# A nanobody against Nucleolar protein 58

## The starting interface

The starting design is a 120-residue nanobody that lies across a largely helical surface of Nucleolar protein 58.

Target sequence: MINGMCDQVLEVAESRTNLQDYVMKRMIAVAPNLTALVGELLGARLIARAGTLVNLAKHPSSTVQILGAEKALFRALKSQHNTPKYGILYHASLINQAEPKLKGKMSRMLAAKASLSARLDALGEEGADTELGIRSRAYLENRLRQLEEGTVSLIAFT

Starting nanobody: QVQLQESGGGLVQPGGSLRLSCAASGSNFRDLHFGWYRQDPGKGRELVALIYSGGSTDYAGSVKGRFTISRDNAKNTVYLEMSSLKPEDTAVYYCNAIRLLPDGSLIQFWGQGTQVTVSS

Folding the sequences together gives this model.
């Protein structure tokens, strides 16, 4: 009896791990540059919200920046409260670690790189490299560091 | 900018059905969200249904299950299929186009409205 309950818990935990591995493998195959830029989970959410990778690739970066924000739009319009400012990309680790005043700028830059990555992945053949995604991620991380260092330098002069 | 023209309003008996259309002209239809609002004379407008640029939808509780919003990106047209109509659905219905900007602000465009009357 008790051993059967423990076995069921272990089987559920193993199933979650296998699903996560499956999603990762599928995302690397379908959208290698987008996956390298934002990871498999956020990449999958962006594609799902756009409907297809091809549809995501057709969106301008300004649309990609707020993709997913529409979930709150209905309630905001109904209640006449503030509209949503951030979409799925707001949850990217790069944005989470940015200072609040920099999150908007970093979101715009991330959306531009995500749009380019999605276009390359949509046009590319299976097994395409991840170079654009990796370089784009590294560029953005370096850019965030520069912007935060510039902020510290400004404070030092006051 | 975006111009909106509603059509399909009219008089219908309770329990009946009606289809509203909203023809949009201007740029960037695919990137816009669209809503239908309704308004009784002397009152504010009520959001009835919303369709997002990606095709997902939301509805007011009072019409959920009876109304269906849809869009045809090829024809630049938004529809509201209304069924099981009730006298309280009587209103002027407005098409609304929404451009959600990256800073969280909105640009909204409105049509002139079309009358729907549900009466025996």
């Amino acid at each position: 009896m008790i051993n059967g309950m423990c076995d069921q818990v272990l089987e559920v935990a193993e199933s979650r791990t296998n699903l996560q591995d499956y999603v990762m493998k599928r995302m690397i195959a379908v959208a290698p540059n987008l996956t390298a830029l934002v990871g498999e989970l956020l990449g999958a959410r962006l594609i799902a919200r756009a409907g297809t990778l091809v549809n995501l690739a057709k969106h301008p970066s300004s649309t990609v920046q707020i993709l997913g924000a529409e979930k709150a739009l209905f309630r905001a319009l109904k209640s006449q409260h503030n509209t949503p400012k951030y979409g799925i990309l707001y949850h990217a680790s790069l944005i989470n670690q940015a200072e609040p005043k920099l999150k908007g700028k970093m979101s715009r830059m991330l959306a531009a790189k995500a749009s380019l990555s999605a276009r390359l992945d949509a046009l590319g053949e299976e097994g395409a490299d991840t170079e654009l995604g990796i370089r784009s991620r590294a560029y953005l991380e370096n850019r965030l560091r520069q912007l935060e260092e510039g902020t510290v330098s400004l404070i030092a002069f006051t | 900018q975006v111009q909106l023209q509603e059509s399909g309003g009219g008089l219908v008996q309770p329990g009946g059905s009606l289809r509203l259309s909203c023809a949009a002209s201007g740029s960037n239809f695919r990137d816009l969200h669209f809503g239908w609002y309704r308004q009784d004379p002397g009152k504010g407008r009520e959001l009835v249904a919303l369709i997002y640029s990606g095709g997902s939808t939301d509805y007011a509780g009072s019409v959920k299950g009876r109304f269906t919003i849809s869009r045809d990106n090829a024809k630049n047209t938004v529809y509201l299929e209304m069924s099981s109509l009730k006298p309280e659905d009587t209103a002027v219905y407005y098409c609304n186009a929404i451009r959600l900007l990256p800073d969280g602000s909105l640009i909204q465009f409105w049509g002139q409205g079309t009358q729907v009357t549900v009466s025996s």

Numbering runs sequentially along each chain, with no antibody scheme. All structures and outcomes here are predictions from a model, unverified by experiment.

The binder's framework residue L47 and CDR2 residues L50 and D58 gather around target F74. Both leucines also meet target L77, as does I98 of CDR3. Binder Y52 lies against target E70 and L73 and hydrogen-bonds to the E70 backbone. In CDR3, L100 rests on target I66, while G104 and L106 engage the loop residue T83.

Each design is compared with the parent sequence, meaning the best design so far. All mutations are in the binder.

## The CDR2 face and the CDR3 turn

With D58→Y, Y59→S and L101→E, the binder likely ranks below the parent sequence. Binder D58 originally leans on target F74, Y59 only grazes it, and L101 has no consistent partner. A tyrosine at 58 could in principle stack with F74, but the model cannot place this variant reliably, and the cause remains unclear.

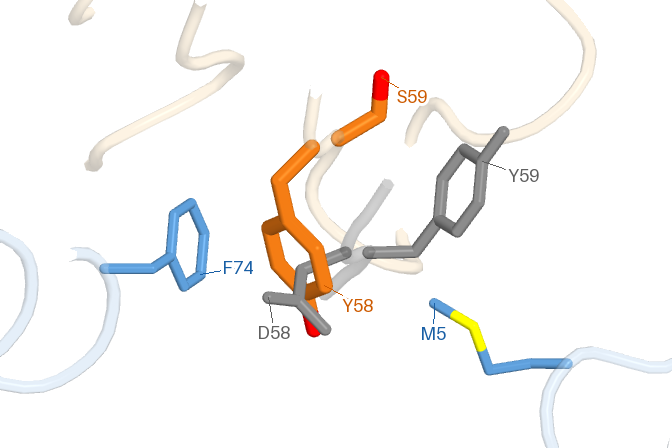
D58→Y and Y59→S near target M5 and F74, with old side chains in gray, new ones in orange and target residues in blue. Each close-up shows one of several predicted models, with close polar atoms joined by dashes; a bond that most other predictions lack is treated as absent in the text.

The predicted outcome of G104→M is no real change in binding. Methionine keeps the backbone hydrogen bond to target T83 and reaches Q65, K85 and Y86, while binder P102 gains a backbone hydrogen bond to Q65. There is apparently room for a side chain here, but extra contacts need not bring an advantage. The parent sequence stays.

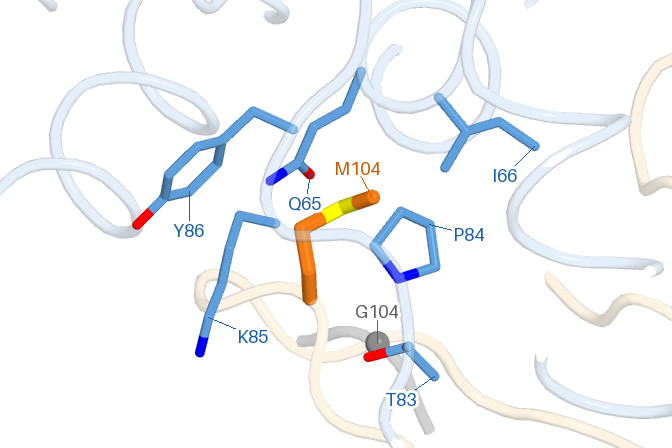
G104→M beside target Q65, T83, K85 and Y86.

In the model, Y52→F renders the binder far less sticky toward the target. The mutation removes only a hydroxyl, the likely donor to the backbone of target E70, yet no dependable binding arrangement emerges. That hydrogen bond may help position CDR2 in this particular parent sequence.

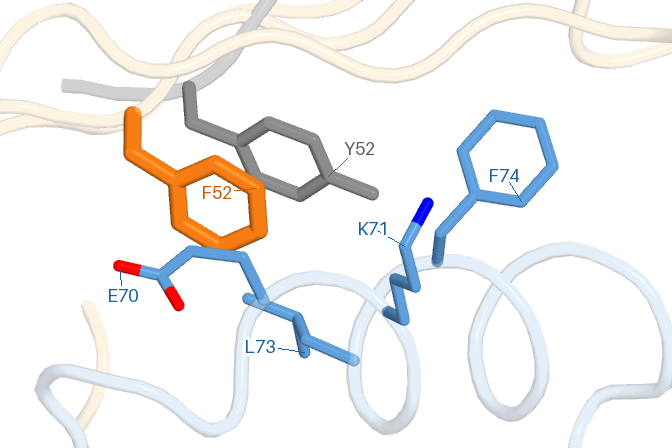
Y52→F among target E70, K71, L73 and F74.

Y59→F, in CDR2, leaves predicted binding as it is. Either ring just brushes target F74, so this hydroxyl seems to contribute little. The mutation is not kept.

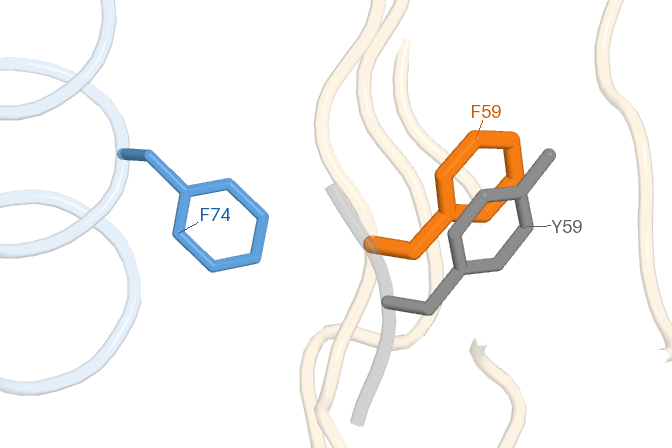
Y59→F next to target F74.

## Around target I66, F74 and L77

With L50→I, L100→R and L106→G, the binder likely ranks far below the parent sequence. The three leucines cover target F74 and L77, I66, and T83, respectively. The mutations move a branch point, introduce a charge and remove a side chain, and the complex becomes uncertain. Disturbing several nonpolar contacts at once is a plausible cause.

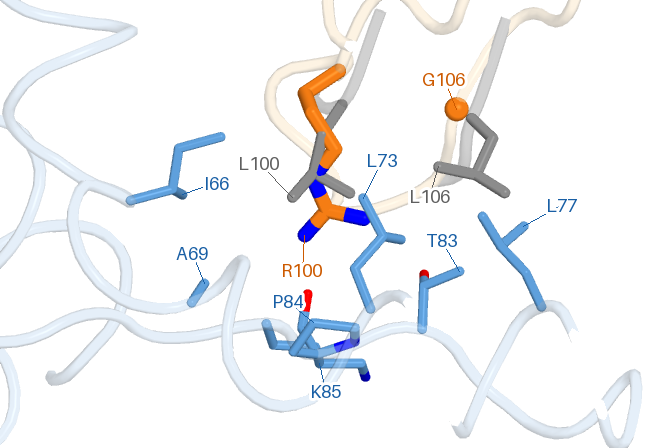
L100→R and L106→G, laid onto the earlier design's pose, near target I66, L77 and T83.

The expected outcome of D31→N, I98→T and L100→I is a loss of binding. Binder D31 hardly reaches target P60, whereas I98 meets L77 and L100 meets I66. Threonine is smaller and more polar than isoleucine, and isoleucine branches closer to the backbone than leucine. Either could spoil the fit, but the model offers no trustworthy arrangement to check.

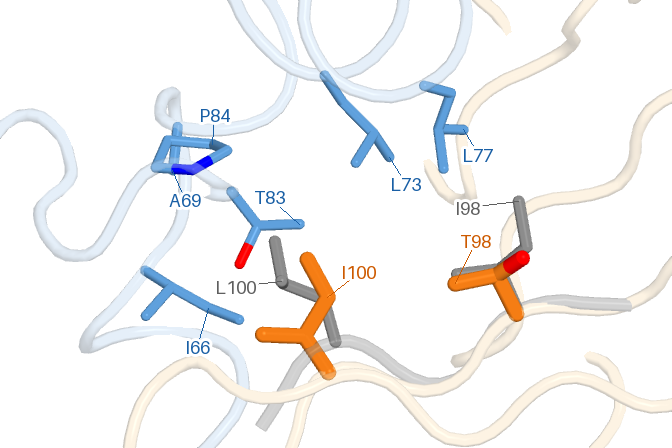
L100→I and I98→T, laid onto the earlier design's pose, near target I66, L73 and L77.

Together, L50→N, Y59→W and G104→S make the modelled binder less sticky, and its placement is unresolved. Positions 59 and 104 have each tolerated another substitution, so suspicion falls on the polar asparagine facing target F74 and L77. This design does not isolate it, however.

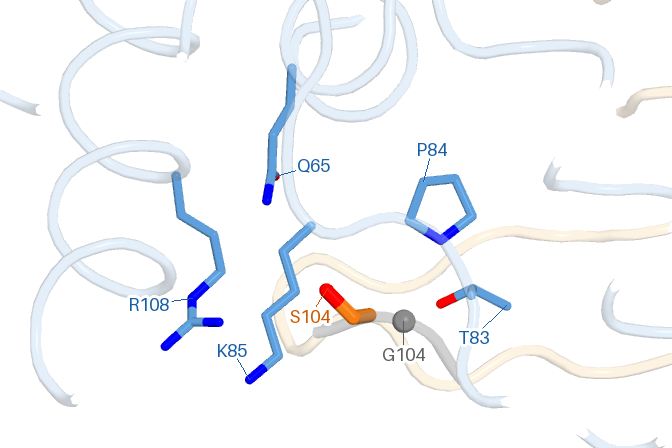
G104→S near target Q65, T83 and K85.

D31→V, Y52→N and G104→Y, one in each CDR, weaken predicted binding. Asparagine cannot match the broad ring that binder Y52 lays against target E70 and L73, and tyrosine adds rigid bulk near the T83 loop. Both are possible causes, since the new contacts cannot be established.

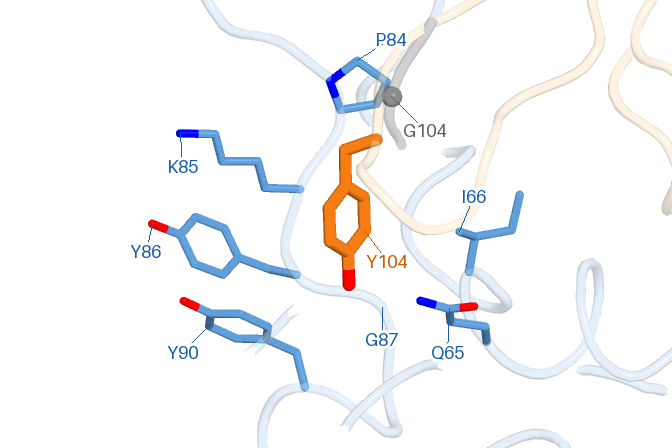
G104→Y near target Q65, K85, Y86 and Y90.

With L50→S, S56→G and P102→S, the binder likely falls well behind the parent sequence and has no clear seat on the target. Serine at 50 gives up most of the surface that covers target F74 and L77. Binder S56 and P102 make little contact beforehand, but adding glycine and removing proline could also loosen their loops.

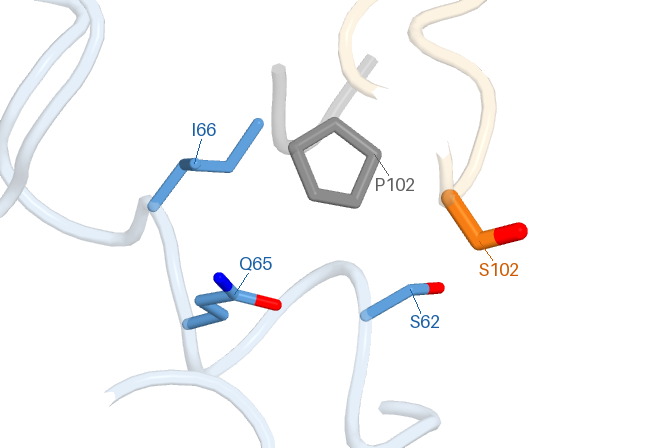
P102→S, laid onto the earlier design's pose, near target S62, Q65 and I66.

## The E70 helix and the rim of the site

The predicted outcome of Y52→F, G55→V and L106→K is a gain in binding, and this design becomes the parent sequence. Binder F52 lacks the hydrogen bond but lies against target I66 as well as E70 and L73. K106 reaches target L77 in addition to T83, plausibly through the hydrocarbon part of lysine, while V55 has no regular partner. Binder L100 now meets T83 too, and G104 forms a backbone-to-backbone hydrogen bond with it.

Y52→F alone is predicted to be very costly, so its effect seems to depend on the accompanying mutations. The hydroxyl is dispensable in this combination, but no single mutation can take the credit.

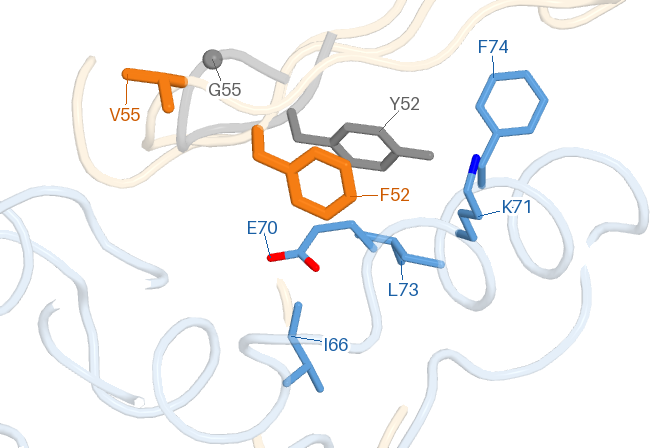
Y52→F and G55→V near target I66, E70, L73 and F74.

In the model, D31→L, D103→I and S105→A render the binder less sticky than its new parent sequence. Binder L31 adds target K58 to the P60 contact, and S56 gains a hydrogen bond to E70, while positions 103 and 105 stay marginal. However, binder I98 loses target L77, L100 loses L73, and P102 loses R108. These CDR3 losses may outweigh the gains.

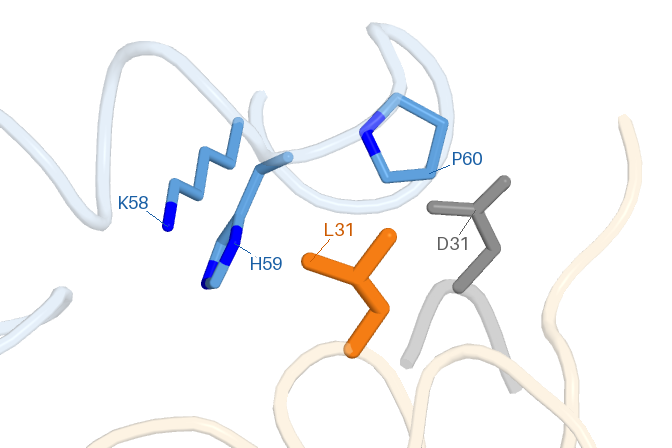
D31→L beside target K58, H59 and P60.

L101→Y, P102→Y and D103→S, all in CDR3, weaken expected binding. Binder Y102 hydrogen-bonds to target S61 and touches S62, Q65 and R108, but the backbone hydrogen bond from position 102 to Q65 is gone. Y101 and S103 contribute little contact. Proline may hold this turn in a useful shape, or the acidic D103 may suit nearby target K85 and R108.

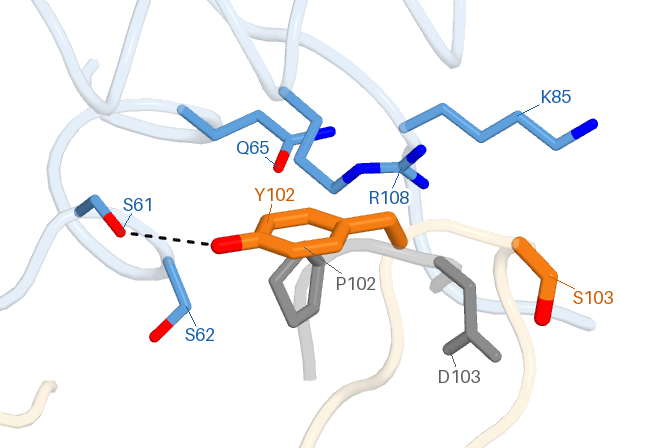
P102→Y and D103→S near target S61, S62, Q65, K85 and R108.

With L50→Y, Y59→D and D103→A, the binder likely ranks below the parent sequence. It shifts on the target: Y50 contacts target E70, K71 and F74, where leucine covers L73, F74 and L77. Binder D59 forms a salt bridge with target R49, and A103 only skims R108. The new ion pair may not make up for leaving the two target leucines.

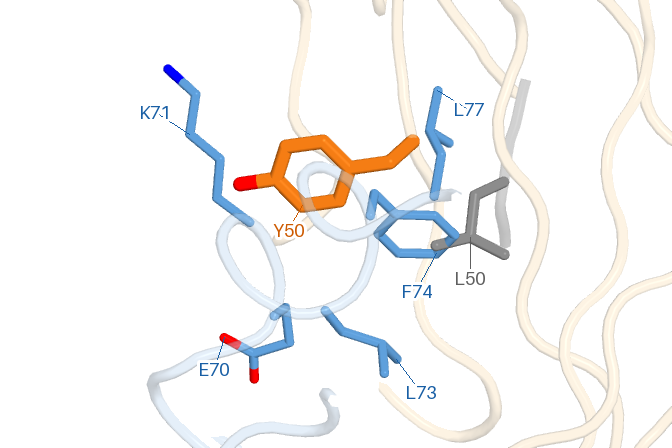
L50→Y among target E70, K71, L73, F74 and L77.

## The target surface from S62 to L73

The predicted outcome of L100→R is a large loss of binding. Binder L100 nestles among target I66, L73 and T83, with a backbone hydrogen bond to S62. With arginine, the model finds no convincing complex. Because this mutation stands alone, it suggests that a long, charged side chain suits this mostly nonpolar spot poorly. It may also contribute to the earlier loss in the design containing it.

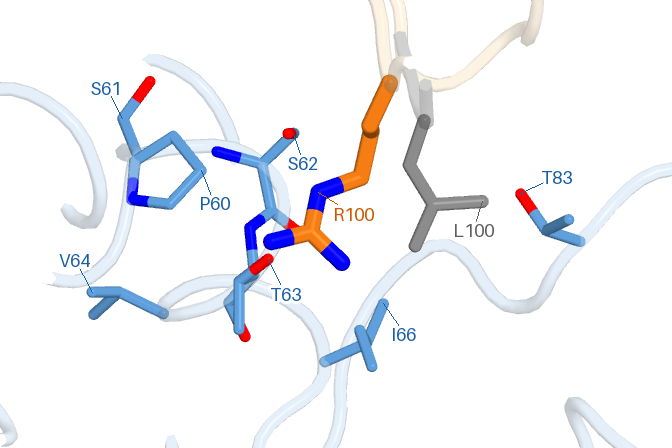
L100→R, laid onto the earlier design's pose, near target S62, T63, I66 and T83.

S56→F renders the modelled binder stickier, and the mutation joins the parent sequence. Serine contacts only target E70, whereas phenylalanine spans E70 and K71. Charged residues have hydrocarbon stems, which probably give the ring a surface to rest on. Binder F52 also gains target T63, and S53 gains H59. The improvement comes even though binder L100 loses target L73 and binder R30 approaches the like-charged K58.

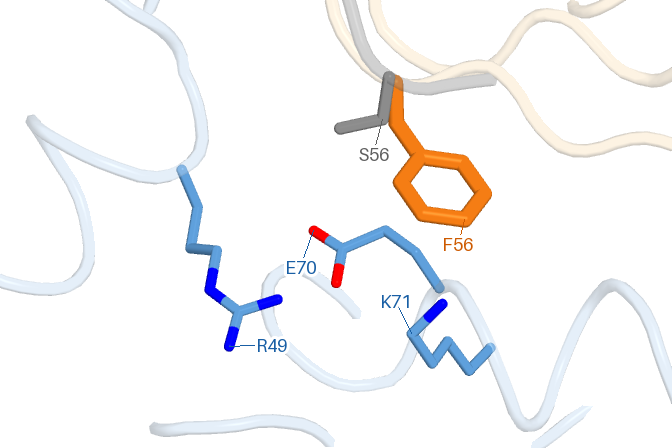
S56→F beside target R49, E70 and K71.

H33→M, in CDR1, weakens predicted binding. Histidine both touches and hydrogen-bonds to target T63, while methionine contacts L73 instead. Binder S53 also loses target H59, and K106 loses T83. The polar link to T63 probably helps align the neighboring loops, and H33 is retained.

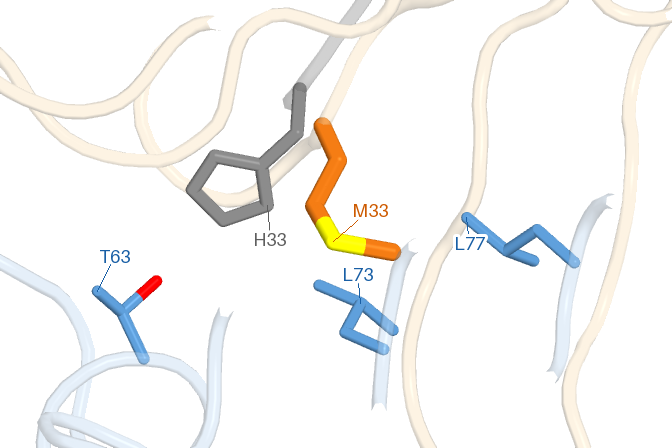
H33→M near target T63, L73 and L77.

## What the target wants

The best design carries Y52→F, G55→V, S56→F and L106→K. It is predicted to bind far better than the starting nanobody, although the model is only moderately confident of its interface.

Final nanobody: QVQLQESGGGLVQPGGSLRLSCAASGSNFRDLHFGWYRQDPGKGRELVALIFSGVFTDYAGSVKGRFTISRDNAKNTVYLEMSSLKPEDTAVYYCNAIRLLPDGSKIQFWGQGTQVTVSS

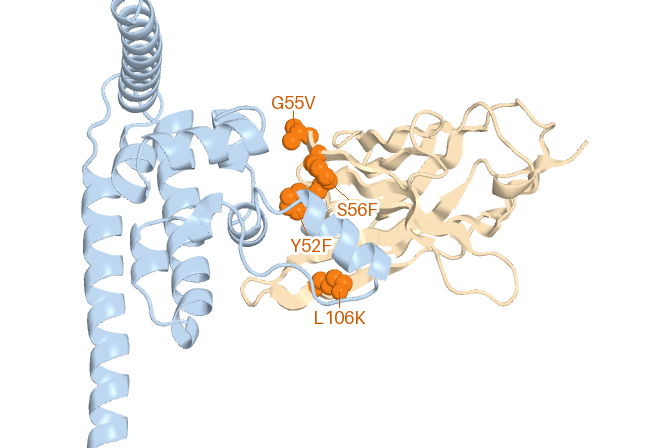
The final complex, with the target in pale blue, the binder in pale orange and side chains that differ from the start as orange spheres.

The predictions favor aliphatic side chains over target I66, L73, F74 and L77, supplied by binder L47, L50, I98 and L100. Leucine looks preferable at 50, though every replacement comes with other mutations. In CDR2 they favor a ring at 56 across target E70 and K71, and another at 52, where phenylalanine is favored only in the company of V55 and K106.

Around this core, the predictions favor H33 for its hydrogen bond to target T63, and a CDR3 shape that presents the backbones of L100, P102 and G104 to target S62, Q65 and T83. They argue against arginine at 100, methionine at 33, phenylalanine at 52 without its companions and, less firmly, polar or bulky residues at 50. New contacts at the rim appear to offer little when they come at the expense of the core.